A binder at this site must cover a largely hydrophobic surface, spread over strands, a helix and a loop, while accommodating the charged and polar groups scattered among the greasy ones. The target is a general stress protein from Rhodobacterales that contains an FMN-binding split barrel domain, and the binder is a helical miniprotein of 63 residues. All structures here are computed, so every effect on binding is a prediction and not a measurement.

Target sequence: MKDHQTRTETAETFWKRMEDVTAGMLLTEAHDFVPMSHQVDPEAGMLWFITSKGTTAHKAAMEKRDSHFLVAERDAKIYAHVSGTLSEVNDPAKLDEIWSRVAAAWFEEGREDPDVRLIGLRPANAEIWFTDGGAKFLYEMAKSVTTDATPDLGSHEHLTF

Starting binder: SREELLKKYFTPERRKIAKSFAYQAAENLGAKKEDKKLYQAVAYFILDKMISILKSMGVIVNE

A model of the two together, with the target as the first chain:
């Protein structure tokens, strides 16, 4: 972590790279990790997800659980662990906005499916590696597994939101 | 040991899912399946992170 990089600059880079991530793994109510495609909203400070009524992700959001989202994507140049609070948001305008970004094929009745639910993860903290996607990154991860050492991956940031 | 931690924090079905995700994440990070040692080690890095998260939450199975 470089002392002269501001929290604002780190957060801006985080949101930009997260926009290029296609999916991550969200910890759900059943204490399992499920693949979810997020939509970034830096202005609201939210990672948005569209889900169905009654899924484990929806149940976790209704319970306002502390939750975790893991992303790992070479082309987006990011590996991150995001922790925060998951919640269901009843905001039809926001749902319409987020829906327009995602494929309607998720629901049998499309946008008007009564089972559509908008949930959001409000990040509190993230442990982030901004990676160049090179082979050194992978070997440092492998080395850390065998030696319990923190990998030397270049830009390693702890972001508090 | 990783095997002991996996049994402590994951049911058998969840272990399969967690391992599947960890290897998929290794591929997303660019670890090639033909380099089996690197592929496994990168997947274990991810899996150890998942274990650490559940441990920090105090989630234990089969108590």

Mutations always refer to the binder. Each mutant is made from, and compared with, the best design so far, called the incumbent.

What does M50L, in the binder's third helix, do?

Prediction: The mutation is tolerated, with no real change in rank, and the starting design remains the incumbent. Leucine keeps methionine's contact with target F33 and adds target L70, which binder I53 gives up. The hydrophobic packing seems merely to be redistributed.

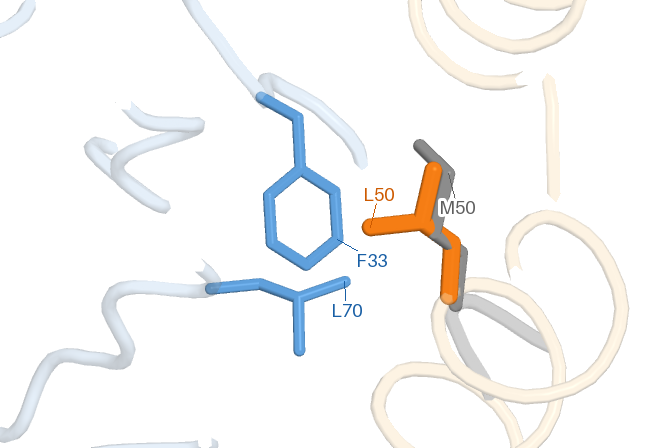
M50L beside target F33 and L70, with the old side chain in gray, the new one in orange and target residues in blue. These views use one predicted model apiece and draw its polar contacts as dashes; a bond that most other predictions lack is treated as absent in the text.

How does F45W, in the same helix, fare?

Prediction: It ranks far worse and is discarded. Phenylalanine nestles among target Y79, M141, S144, V145 and P151, whereas the tryptophan mutant cannot be placed reliably on the target. The larger ring may not fit this space.

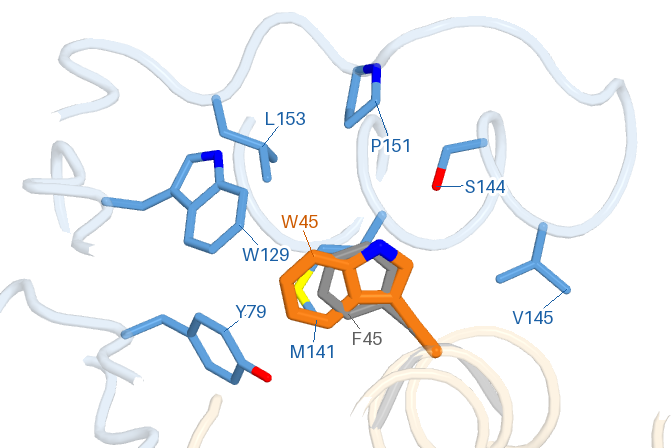
F45W among target Y79, W129, M141, S144, V145, P151 and L153.

What follows when L29R in helix 2 is paired with M57R in helix 3?

Prediction: The pair underperforms in silico, so the incumbent stays. Binder L29 lies against target A72, E73, F137 and M141. Arginine keeps only E73, forming a salt bridge, and adds a hydrogen bond to the backbone of target D20. Binder R57 still touches target L27 but sits near the like charge of target R65. The binder also shifts, and its F45 loses target S144, V145 and P151. Lost hydrophobic packing and repulsion are both plausible causes, but neither mutation is tested alone.

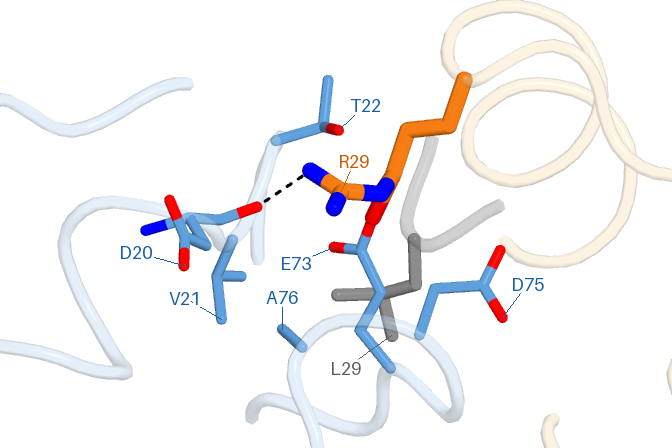
L29R near target D20, T22, E73 and D75, with the old binder laid onto the new pose.

What is the effect of L38A in helix 3?

Prediction: Negative, and leucine is retained. Binder L38 rests on target L138 and Y139, and with alanine the model finds no dependable binding arrangement. A methyl group is probably too short to cover this patch of the target's helix.

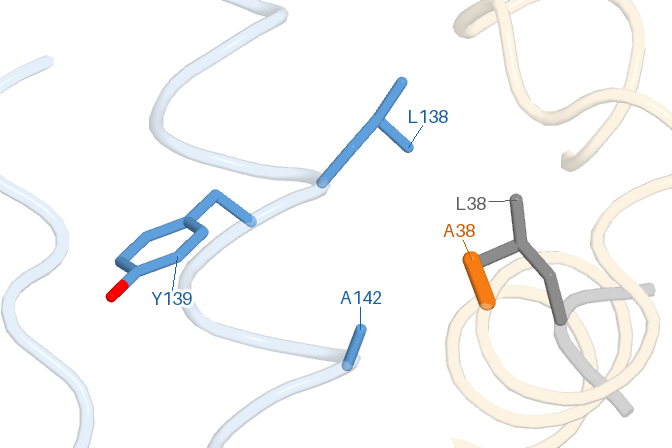
L38A opposite target L138, Y139 and A142.

Do R14N and K19Y, together in helix 2, change the ranking?

Prediction: The mutant ranks about the same, and neither mutation is carried forward. Arginine hydrogen-bonds to the backbone of target A30 and touches target D32; asparagine instead contacts target H31 and bonds to its backbone. Binder T11 and A18 pick up target H31 and F33, respectively, while position 19 makes no consistent contact in either form. A neutral polar side chain appears able to serve this loop.

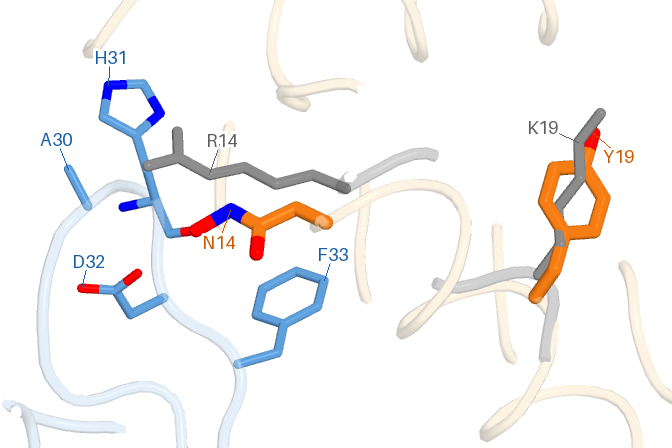
R14N and K19Y, shown with target A30, H31, D32 and F33.

Where does F45S, in helix 3, rank?

Prediction: It ranks better and becomes the incumbent. Serine gives up most of the ring's contacts but keeps target M141 and hydrogen-bonds to target S144. Nearby, binder L29 gains target Y79 and binder I46 gains target M141. Farther off, binder R14 forms a salt bridge with target D32, while binder I53 and M57 lose target L70 and L27, respectively. A small side chain may let its neighbours settle closer, so a residue with many contacts is not necessarily the best occupant.

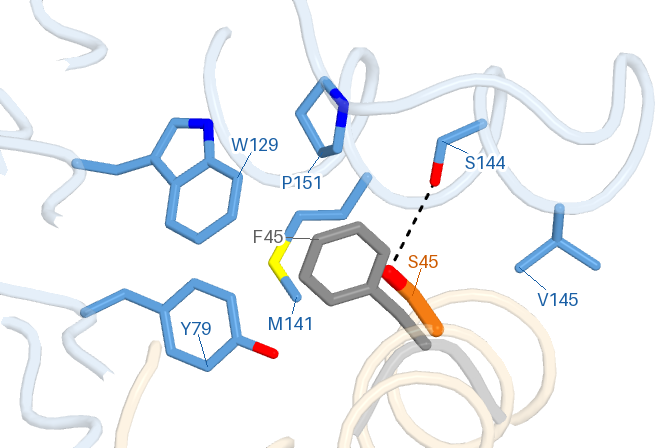
F45S with target Y79, W129, M141, S144, V145 and P151.

How does the model respond to I46F, one position along?

Prediction: This mutant is far less likely to bind, by the model, and is dropped. Isoleucine touches target Y79 and M141; phenylalanine keeps Y79 but trades M141 for target L70 and A72. Despite some gains elsewhere, binder S45 loses its hydrogen bond, binder L29 loses target Y79, and binder F10 loses target F33. The ring may disturb the fit around it.

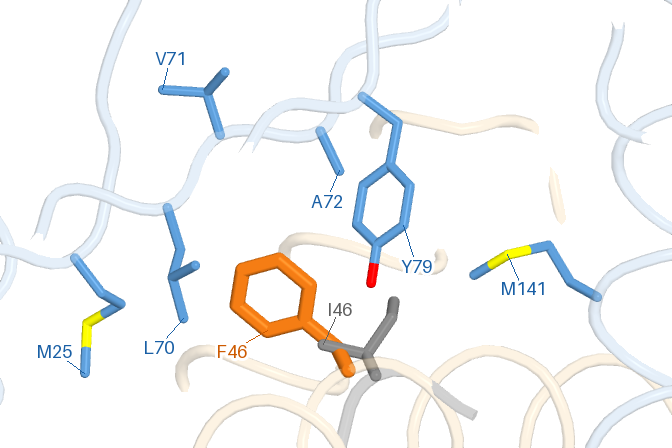
I46F among target M25, L70, A72, Y79 and M141.

What does N28K in helix 2 bring?

Prediction: It underperforms the incumbent in silico, so asparagine stays. Both residues make the same backbone-to-backbone hydrogen bond with target R74, and the contacts do not explain the difference.

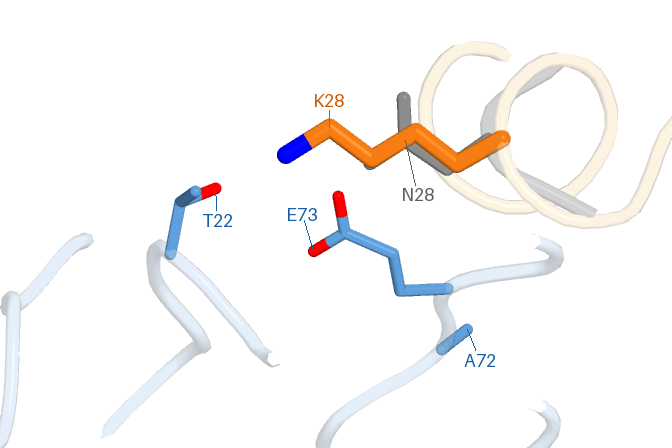
N28K near target T22, A72 and E73.

How do R14F in helix 2 and S45V in helix 3 fare together?

Prediction: The combination is predicted to be severely damaging and is not kept. In the incumbent, R14 bonds to the backbone of target H31 and pairs with target D32, while S45 touches target M141 and bonds to target S144. The mutant yields no trustworthy placement. Neither new side chain can form hydrogen bonds, which may be the trouble, though the blame cannot be divided between them.

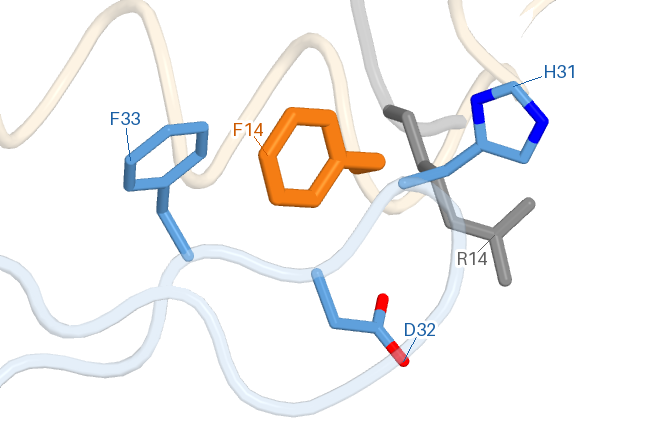
R14F beside target H31, D32 and F33.

What happens with R14Q and F21W, both in helix 2?

Prediction: The pair outperforms the incumbent in silico and replaces it. Glutamine lacks the salt bridge to target D32 but preserves the bond to the backbone of target H31 and reaches target F33. Tryptophan retains phenylalanine's contacts with target M25 and L70 and extends to target G24. Broader coverage of the strands, with the loop bond intact, could explain the gain, but neither mutation can claim it alone.

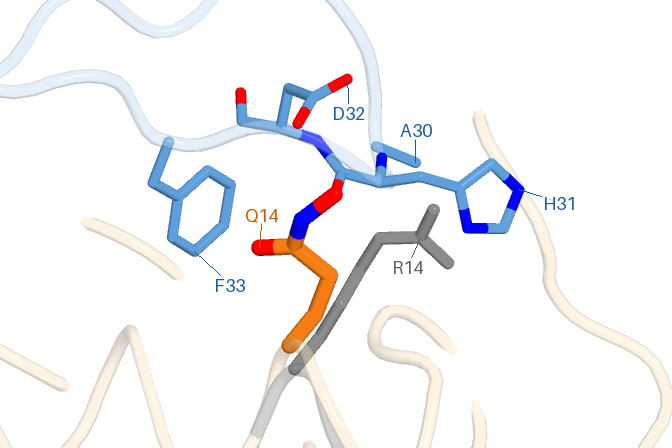
R14Q alongside target A30, H31, D32 and F33.

In this new background, what does the reversion S45F do?

Prediction: Its predicted effect is strongly negative, and serine stays. Serine's only steady partner in this comparison is target M141. Phenylalanine again adds target Y79, S144, V145 and P151, while binder Q14 loses target F33. Serine has now ranked above phenylalanine in two backgrounds, suggesting that bulk here costs more than its contacts repay.

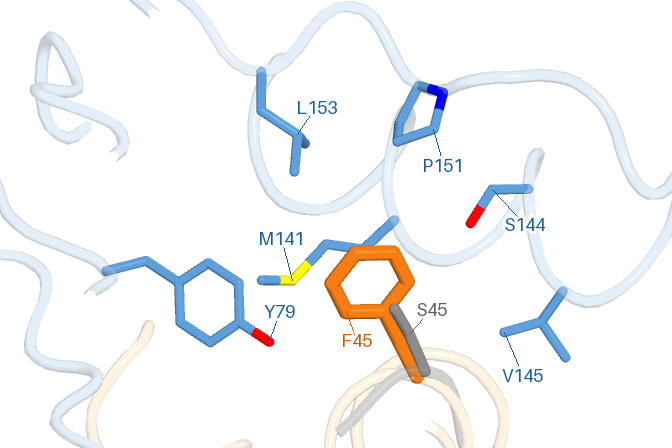
S45F amid target Y79, M141, S144, V145, P151 and L153.

How does L38M in helix 3 compare with the incumbent?

Prediction: It ranks about level and is not adopted. Methionine preserves the contacts with target L138 and Y139 and adds target A142. Taken with L38A, this suggests that the position needs a hydrophobic side chain of sufficient reach, with some freedom in shape.

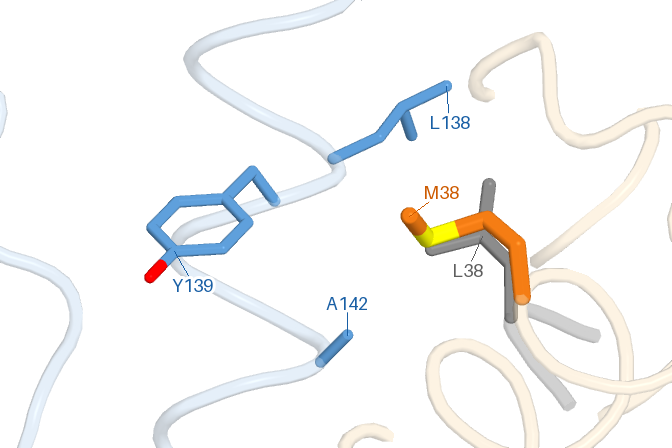
L38M facing target L138, Y139 and A142.

What comes of combining Y44N and I46F in helix 3?

Prediction: The mutant ranks worse, leaving the incumbent in place. Asparagine touches target V145, as tyrosine does. Phenylalanine keeps target Y79 and M141 and adds target A72, but binder L29 loses target Y79 and binder S45 loses target M141. This echoes the earlier disturbance around I46F, although this mutant by itself cannot separate the two mutations.

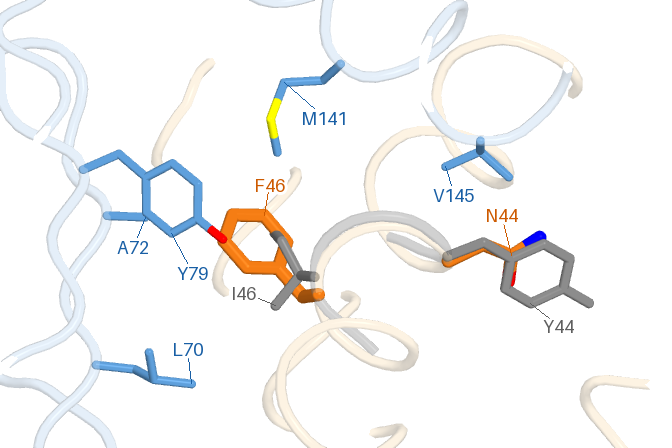
Y44N and I46F with target L70, A72, Y79, M141 and V145.

And what does Y44N do alone?

Prediction: It is predicted to be highly advantageous, and the mutant becomes the incumbent. Position 44 touches target V145 before and after, so the local contacts do not explain the gain. At a distance, binder Y9 and F10 pick up target H31 and binder I17 picks up target P35, while binder Q14 loses target F33. The binder may seat itself a little differently without the large ring. The result also identifies I46F as the liability in the preceding pair, where it masks a useful mutation.

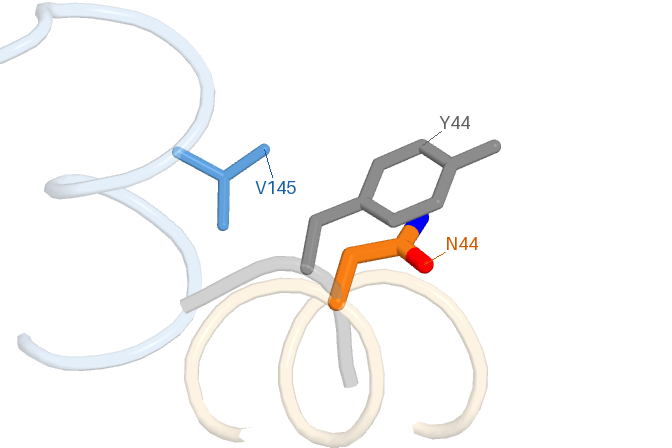
Y44N next to target V145.

What is the outcome of S20E in helix 2?

Prediction: Binding is less likely, by the model, and serine is kept. Neither residue has a stable target contact, so any explanation is indirect. The packing of binder Y9, F10 and I17 against target H31 and P35 disappears. In exchange come a backbone hydrogen bond between binder Y9 and target H31, and contacts of binder Q14 and L38 with target H31 and Y139, respectively, which apparently do not compensate.

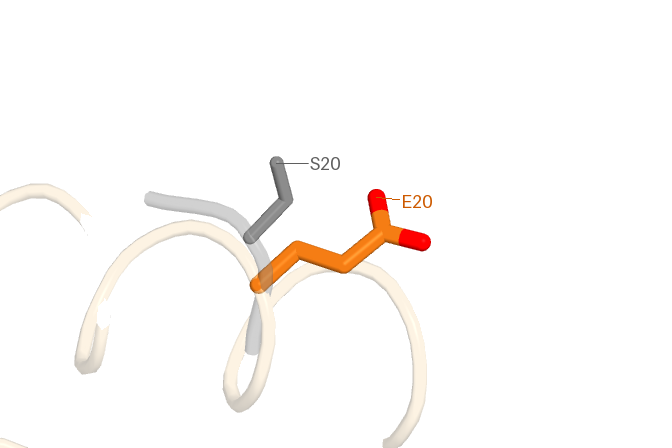
S20E, with no target residue close enough to be drawn.

How does A31G, in the loop between helices 2 and 3, fare?

Prediction: It underperforms by a wide margin in silico and is rejected. Alanine and glycine both only graze target L138. Binder Y9, F10 and I17 again lose their packing against target H31 and P35, although other contacts form with target H31 and L70. Glycine may loosen the connection between the helices, but the local contacts offer no explanation.

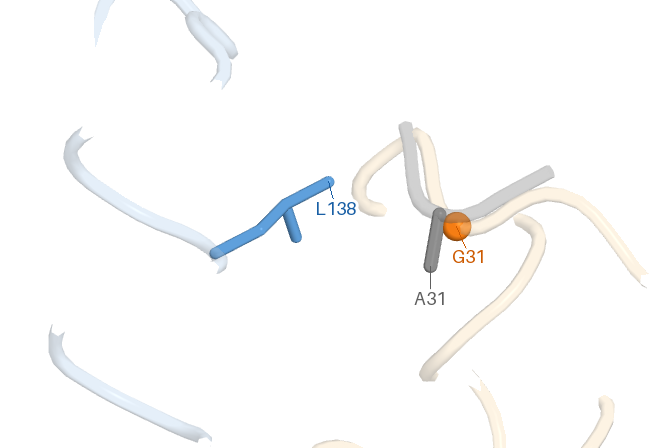
Binder mutation A31G near target L138.

The best design overall is therefore the Y44N mutant, which carries R14Q, F21W, Y44N and F45S. It ranks far better than the start, and its interface is modelled with confidence.

Final binder: SREELLKKYFTPEQRKIAKSWAYQAAENLGAKKEDKKLYQAVANSILDKMISILKSMGVIVNE

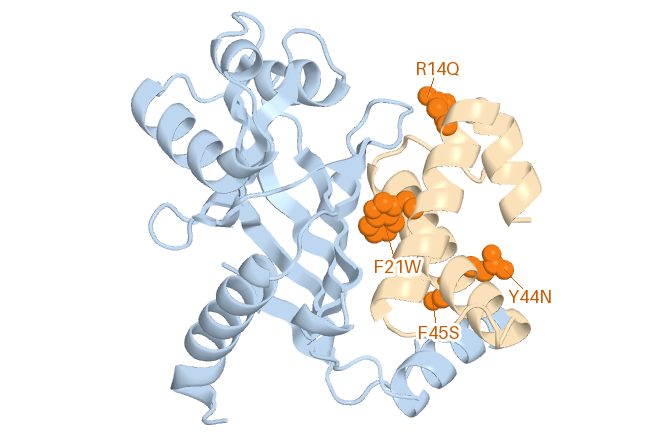
The final complex, with the target in pale blue, the binder in pale orange and the side chains that differ from the start as orange spheres.

Against this target, the predictions favor a hydrophobic face with carefully sized side chains. Binder W21, adopted together with Q14, spreads an aromatic ring over target G24, M25, P35 and L70. Binder L29 and I46 supply aliphatic packing against target Y79 and M141, while binder V42 and a leucine or methionine at 38 cover target L138. Binder M50, I53 and M57 extend the face toward target L27, with leucine tolerated at 50.

Around that face, the predictions favor polar residues: serine at binder position 45 beside target S144, asparagine at 44 beside target V145, and a hydrogen-bonding side chain at 14 for the backbone of target H31. Asparagine is preferred to lysine at binder position 28. Binder K49 forms a salt bridge with target E127, though no mutant tests its value.

The modelled results argue against aromatic bulk at binder positions 45 and 46, alanine at 38, and the combinations L29R with M57R and R14F with S45V. They also disfavor glutamate at 20 and glycine at 31, even though those binder positions make little or no contact with the target.